Shaping a minibinder for the Obg domain

How can a small helical protein cover a surface that is partly oily and partly polar? This site on the Obg domain of the GTPase Obg, from Buchnera aphidicola subsp. Baizongia pistaciae, sets strands bearing isoleucine, phenylalanine and lysine beside glycine-rich loops. Burying nonpolar atoms is generally favorable, but polar groups stripped of water need new partners.

Target sequence: MKFLDKAIIHVIAGNGGHGRTSFRREKYIPKGGPDGGDGGNGGNVWLQTVTNLNTLIDFKFTKIFKAQDGQQGFNKKKTGKKGSDIVIQIPIGTKIIDHNTNEIIEDMIQDKQLVLVAKGGWHGLGNTRFKSSTNRIPIKHTKGTQGEFRILRLELILI

Starting 63-residue binder: SLKDKFIDAIEKEDLSDKQLTKLGKAMQVLNEEYRKHEDEPGYDEEDVVKEFKRKIKKIKKED

Here is the predicted structure of the unmutated complex.
Amino acid sequence: MKFLDKAIIHVIAGNGGHGRTSFRREKYIPKGGPDGGDGGNGGNVWLQTVTNLNTLIDFKFTKIFKAQDGQQGFNKKKTGKKGSDIVIQIPIGTKIIDHNTNEIIEDMIQDKQLVLVAKGGWHGLGNTRFKSSTNRIPIKHTKGTQGEFRILRLELILI
Amino acid sequence: SLKDKFIDAIEKEDLSDKQLTKLGKAMQVLNEEYRKHEDEPGYDEEDVVKEFKRKIKKIKKED
């Protein structure tokens, strides 16, 4: 007798951190050059098969999974910290489907199989990146991008 | 972060999968608009969270 277990989950990768606009503060110098650092990339969301799970029942209670955002860049050219990834454990034999498109992303048939399902956002650039011979005191920085958001349907056939 | 506050608000509610899908999409839209305008007057994070909470109540009433 075949038995289909299903779950719908929301996976949210971390946003990229913004770049920073900042300038050095130096003694006896009214304006220092740029020292804003880049942001950090957002964390990714992964699914990984494990042997100690055989149903999708945990996903009735936890349906939303978010990886950590990347931090904004700092002064003194310091790069913002990358956001931590999240790894979601699933049974072997789970099929991963994009719920919106019905496209099969992966059929997870091997133990410890790891699949990227949401990519973290890209970091922004600090103002230090925009220094040039014609713009020695740049005020520009870029914003980090939003991490991917996906709605996944997990399907597992139980025998 | 703003998304973390949205997720906290969602997790306090007993929502169907259809309701969660609508709120997930709304969360992405609101977060993107906040990030575009977060330096501007009138784009207070707390007000955006309140707007999202009102949307939760509205979506629950539709079902």

All structures and binding effects here come from computation rather than measurement. Each design changes the binder that is the running best, initially the starting sequence, and is compared with it.

1. How does R35W affect binding? Prediction: Improved binding. On binder helix 2, arginine lies against target N15 and hydrogen-bonds to the backbone of G16 and G144. Tryptophan gives up those bonds but spreads across target N15, H18, G144, T145 and Q146, keeping the main-chain bond to K143. The broad ring plausibly repays the lost bonds in this setting. R35W is carried forward.

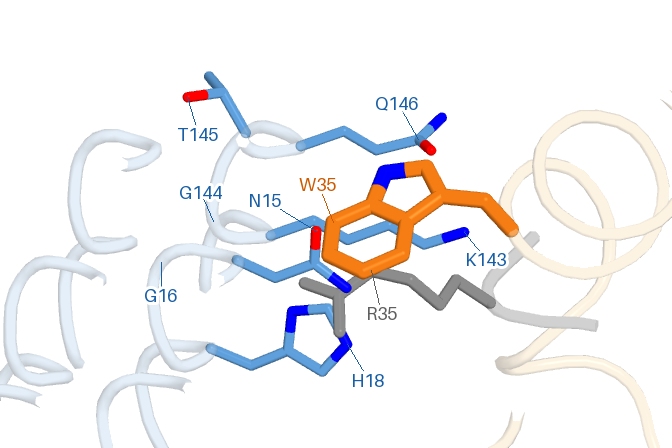
R35W, with the old side chain gray, the new one orange, and target residues including N15, H18 and K143 to Q146 blue. The close-ups each come from a single predicted structure, whose polar contacts are dashed; the description keeps to bonds found in a majority of the models.

2. Does K25N make this a weaker binder of the target? Prediction: No, a stronger one. Lysine on helix 2 only grazes target N100, whereas asparagine hydrogen-bonds to it. The shorter amide seems better placed for this partner, although binder K3 loses its bond to target N15. K25N is kept.

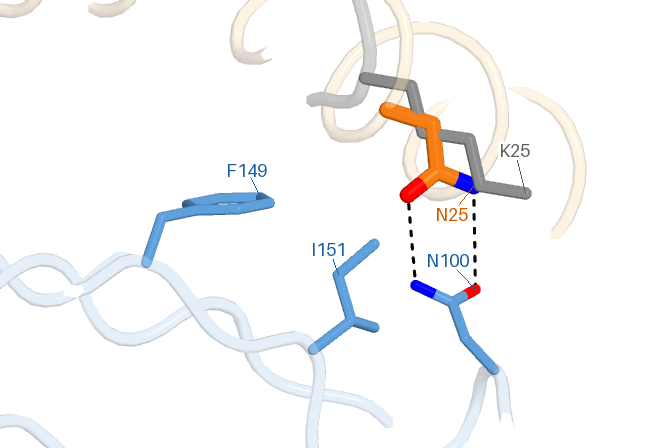
K25N beside target N100, F149 and I151.

3. Is M27I likely to make the binder stickier toward the target? Prediction: No, likely less sticky. Both helix 2 residues rest on target F149, and binder K3 and E32 even gain hydrogen bonds to target N15 and Q146, respectively. The contacts do not explain the loss, though branched isoleucine may fit less easily than flexible methionine. M27 stays.

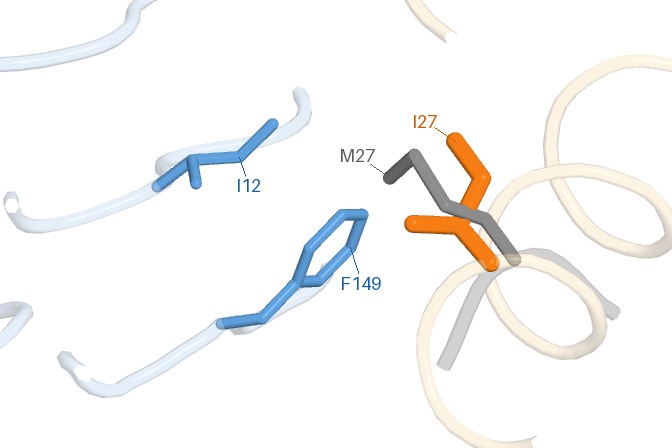
M27I with target I12 and F149.

4. What is the binding outcome of K3E+I7V+M27I+D39N? Prediction: Greatly impaired binding. In the running best, K3 bonds to the backbone of target G147, I7 lies against target I12, I64 and K66, M27 meets target F149, and D39 pairs with target K143. The new design cannot be placed reliably. Charge reversal and a smaller nonpolar side chain on helix 1 may add to the cost of M27I, but their shares are unknown. None is kept.

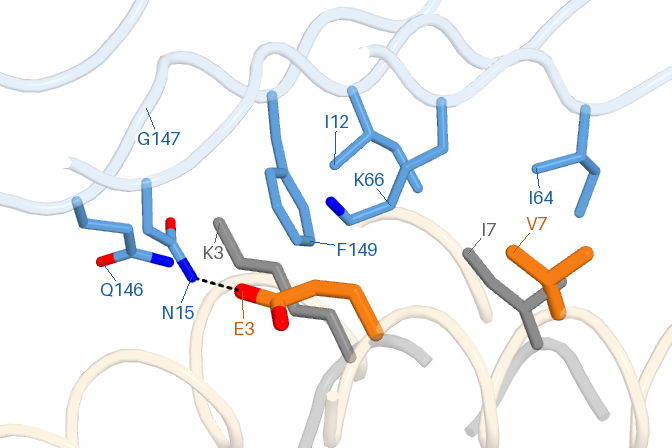
K3E+I7V near target I12, I64, K66 and G147.

5. Does I7L+D14G+Q28N+W35Q weaken the binder? Prediction: Yes, it is far weaker. No trustworthy bound arrangement emerges. Beforehand, I7 and Q28 lean on the target's strands and W35 on its loops, while binder loop residue D14 has no lasting contact. Reshaping position 7 or shrinking position 35 could matter, but no single change can be blamed. The running best stands.

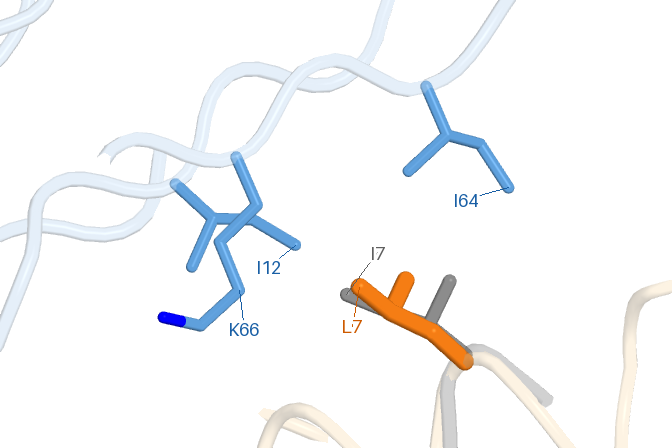
I7L with target I12, I64 and K66.

6. Is K3R likely to make the binder stickier? Prediction: Yes, likely stickier. Lysine on helix 1 bonds to the backbone of target G147. Arginine retains that bond, adds others to target N15 and the A13 backbone, and lies against I12. Its flat guanidinium group can donate hydrogen bonds in several directions, which probably suits these neighboring loops. K3R joins the running best.

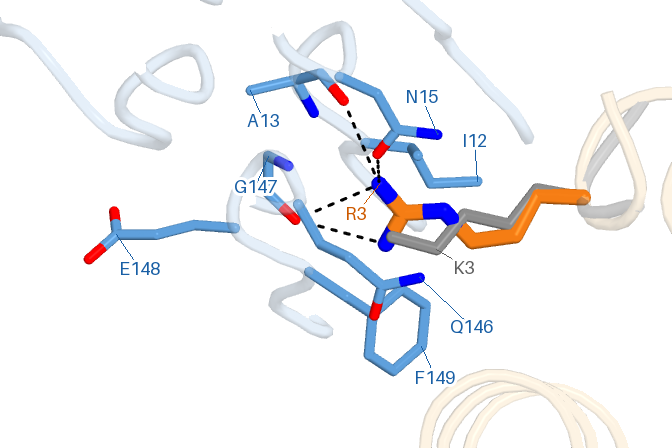
K3R among target I12, A13, N15 and G147.

7. How does binding respond to D17T+L20D+N31G+E38M? Prediction: It is severely impaired. Before the changes, D17 and E38 form salt bridges with target K63 and K143, respectively, L20 rests on target K63, and N31 bonds to target Q146. Afterward the binding geometry is too uncertain to read. Lost charge pairs, a carboxylate at a packing position and a helix-loosening glycine are all possible causes. The set is dropped.

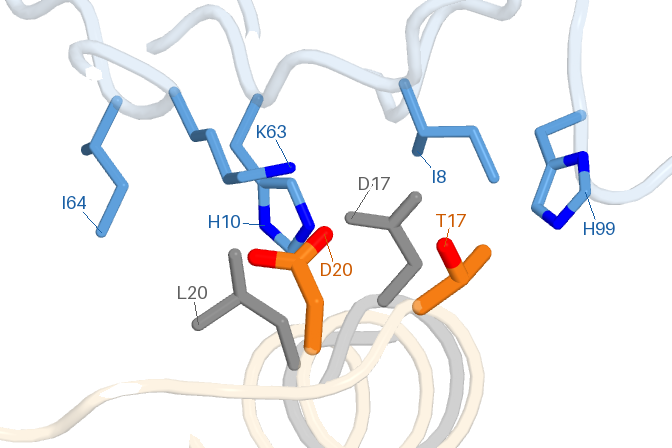
L20D+D17T, overlaid on the earlier design's pose, with target I8, H10, K63 and I64.

8. Does M27F make this a weaker binder? Prediction: Yes, weaker. Methionine reaches both I12 and F149 of the target, while phenylalanine reaches only F149. New contacts from binder F6 to those residues, and from R3 to target K66, do not compensate. Together with M27I, this suggests that the space favors a flexible, unbranched chain. M27 is retained.

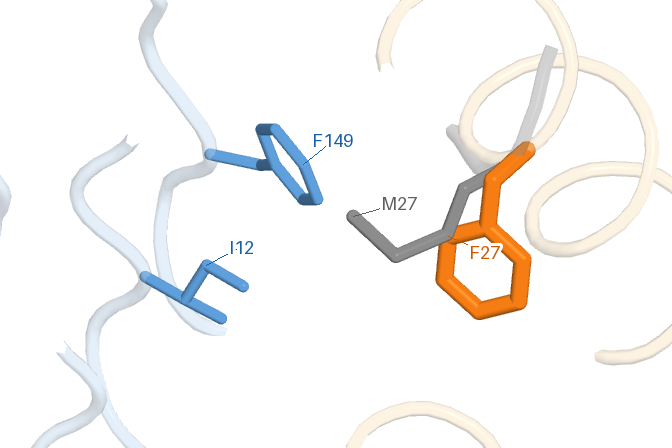
M27F beside target I12 and F149.

9. Is I10L+T21V+Q28N+N31A likely to make the binder stickier? Prediction: Yes, likely stickier. L10 still meets target I64, and N28 still meets target F149. On helix 2, V21 adds target I151 to the existing H99 contact, and A31 bonds to target Q146 through its backbone in place of the amide. Elsewhere, R3, L20 and E38 gain contacts with target Q146, I64 and H18, respectively, while R3 loses target A13 and D17 loses target I8. Replacing threonine's hydroxyl with a methyl may help, but the credit belongs to the set, and all four changes are kept.

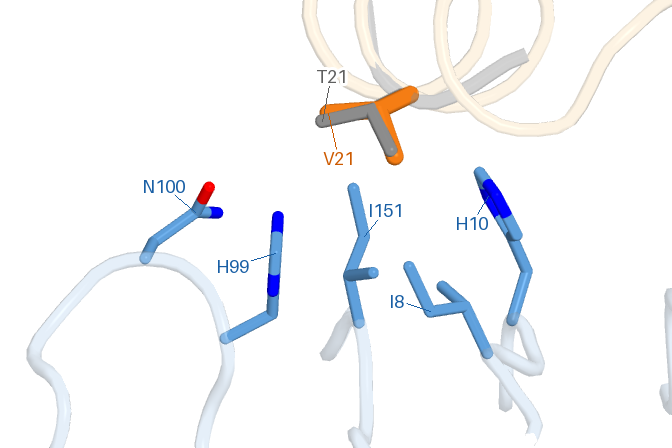
T21V with target I8, H10, H99 and I151.

10. What does E32V do to binding? Prediction: Binding is essentially unchanged. Glutamate and valine on helix 2 both merely brush target Q146, so the charge here appears to matter little. Shifts elsewhere, including a salt bridge from E38 to target K143, bring no net gain. E32 stays.

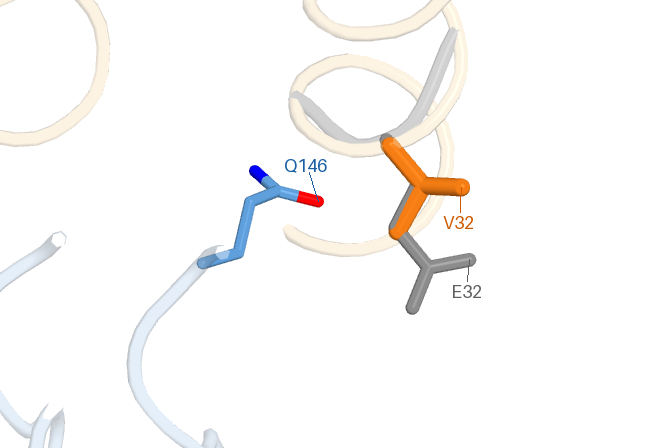
E32V near target Q146.

11. Does V21D weaken the binder? Prediction: Yes, it is much weaker. Aspartate hydrogen-bonds to target H10 and H99 but gives up valine's packing against H99 and I151. Binder A31 also loses its bond to target Q146. The new bonds probably cannot repay the cost of taking a carboxylate out of water beside a nonpolar strand surface. V21 is retained.

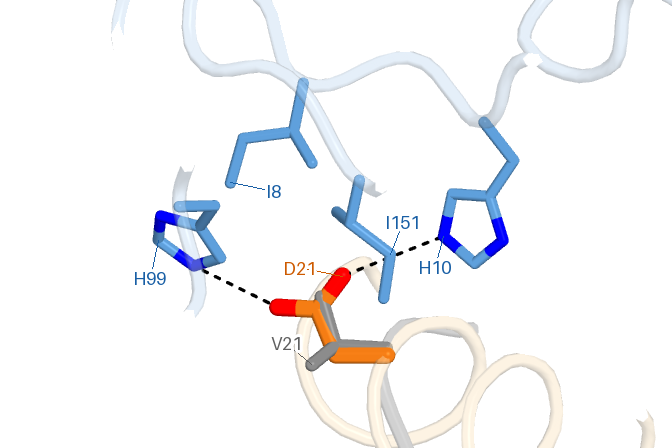
V21D among target I8, H10, H99 and I151.

12. Is W35R likely to make the binder stickier? Prediction: No, likely unchanged. Arginine covers less of the target's loops, but it still meets N15 and Q146 and adds a bond to the G16 backbone. Binder R3, N28 and D39 gain polar contacts, while A31 loses its own. These exchanges may balance, so tryptophan's earlier advantage seems to depend on the surrounding sequence. W35 stays.

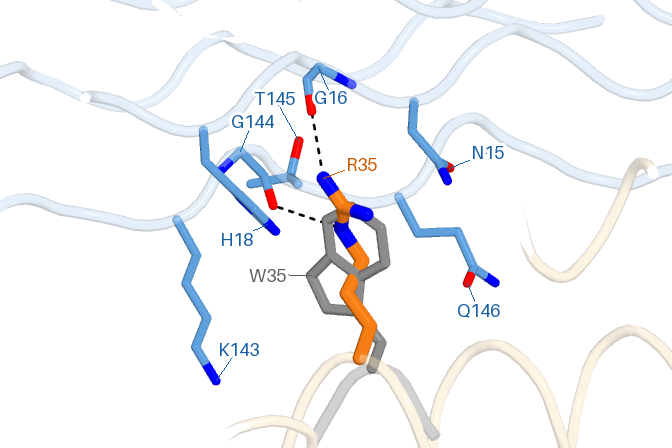
W35R with target N15, G16, H18 and K143 to Q146.

13. What is the binding outcome of E32Y? Prediction: About the same binding. Glutamate hardly reaches target Q146, whereas Y32 bonds to it through the binder's main chain, an interaction that does not use the ring. Meanwhile, W35 loses target N15 and H18 and, like E38, settles against target K143. The change is not adopted.

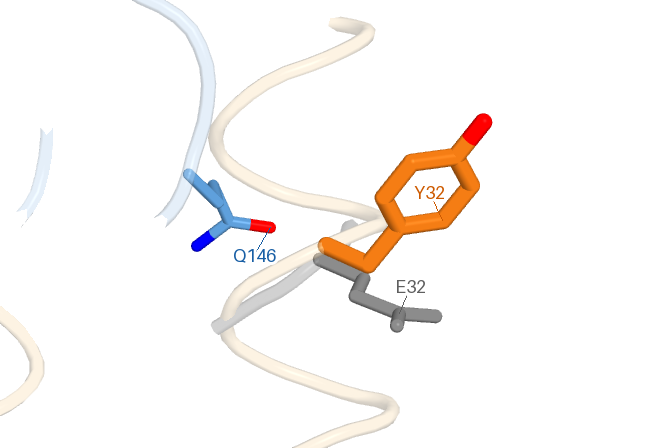
E32Y beside target Q146.

14. Does E11M make this a weaker binder? Prediction: No, binding is about the same. This helix 1 position only skims target I64 with either side chain. A nonpolar residue presumably gains little unless it comes close enough to bury surface. E11 remains.

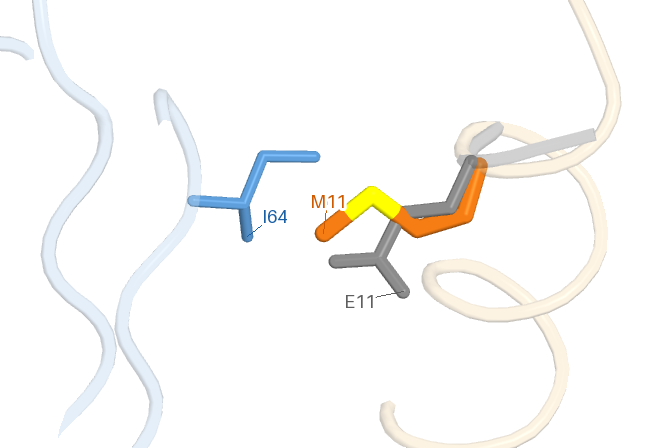
E11M near target I64.

15. Is D39N likely to make the binder stickier? Prediction: No, likely unchanged. In the running best, this loop aspartate makes only glancing contact with target K143, and asparagine has no persistent partner. The salt bridge seen in some other designs therefore looks dispensable here. D39 stays.

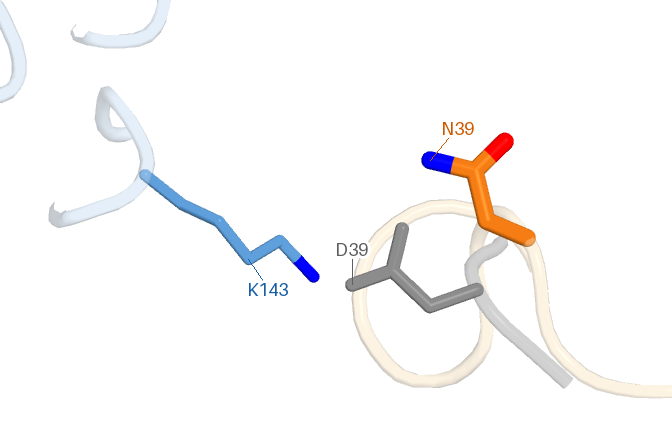
D39N with target K143.

16. How does A31Q affect binding? Prediction: Binding is effectively unchanged. Glutamine hydrogen-bonds to target Q146, as alanine already does through its backbone, and binder R3 stops leaning on that residue. The longer side chain appears simply to exchange one link for another. A31 is retained.

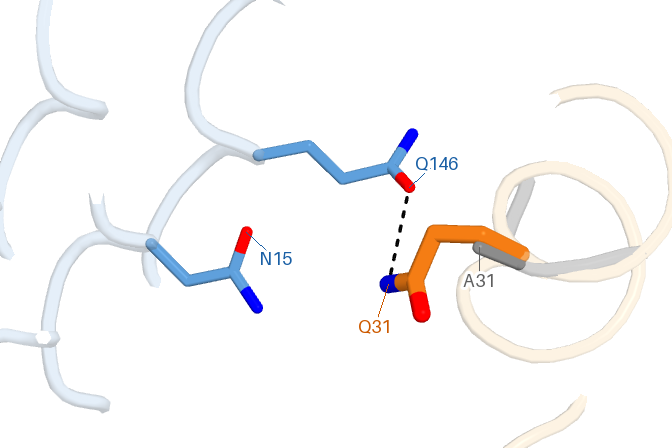
A31Q beside target N15 and Q146.

17. Does E32M weaken the binder? Prediction: No, binding stays about level. Methionine, like glutamate, scarcely meets target Q146, and R3 loses its packing there without evident cost. As with valine and tyrosine, there seems to be little for this side chain to grip. The running best stands.

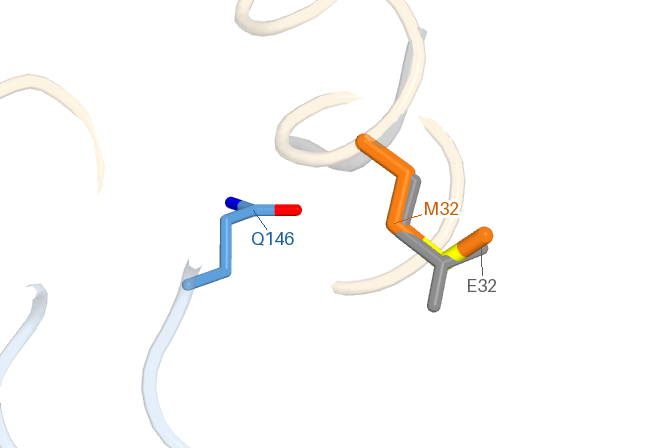
E32M with target Q146.

18. Is E11T likely to make the binder stickier? Prediction: No, likely unchanged. Threonine remains at the fringe of target I64, just as glutamate does. Charged, nonpolar and small polar residues fare alike here, consistent with a position at the rim of the interface. The change is left out.

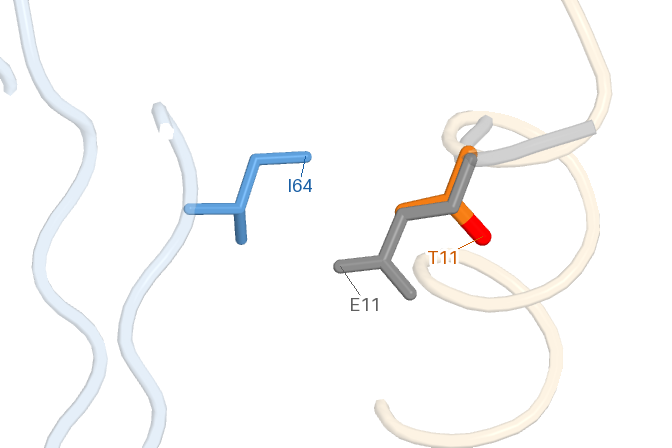
E11T beside target I64.

The best overall is design 9, which carries K3R+I10L+T21V+K25N+Q28N+N31A+R35W. It is predicted to bind far better than the starting binder, and its interface is modelled with confidence.

Final sequence: SLRDKFIDALEKEDLSDKQLVKLGNAMNVLAEEYWKHEDEPGYDEEDVVKEFKRKIKKIKKED

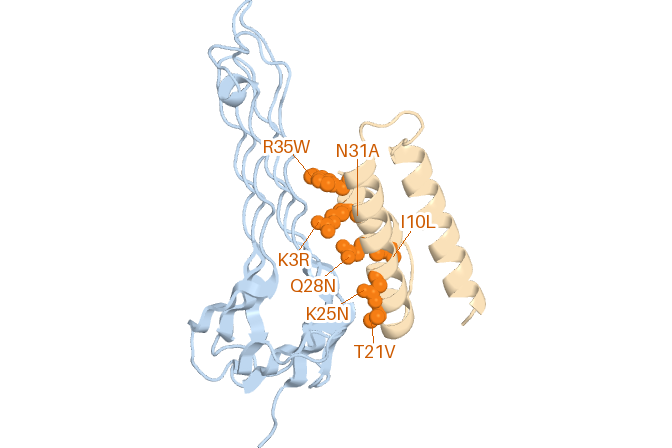
The final complex, with the target pale blue, the binder pale orange and the side chains that differ from the start as orange spheres.

Over the target's strands, the predictions favor well-fitted nonpolar side chains. Binder I7, L10 and L20 gather around target I64, V21 meets target H99 and I151, and flexible M27 spans target I12 and F149. Single changes support the choices at positions 21 and 27, while the others are varied only in groups. Alongside this patch, binder D4 and D17 form salt bridges with target K66 and K63, though their separate contributions are untested.

At the target's loops, the predictions favor side chains with the right reach for hydrogen bonding: arginine at binder position 3 for target N15 and the G147 backbone, and asparagine at 25 for target N100. Position 35 suits a large side chain that both packs and donates hydrogen bonds, with tryptophan and arginine comparable in the final setting. Binder positions 11, 31, 32 and 39 tolerate the single changes tried without predicted gain. The changes to avoid, by these predictions, are aspartate at 21, isoleucine or phenylalanine at 27, and combinations that strip several packing contacts or charge pairs at once.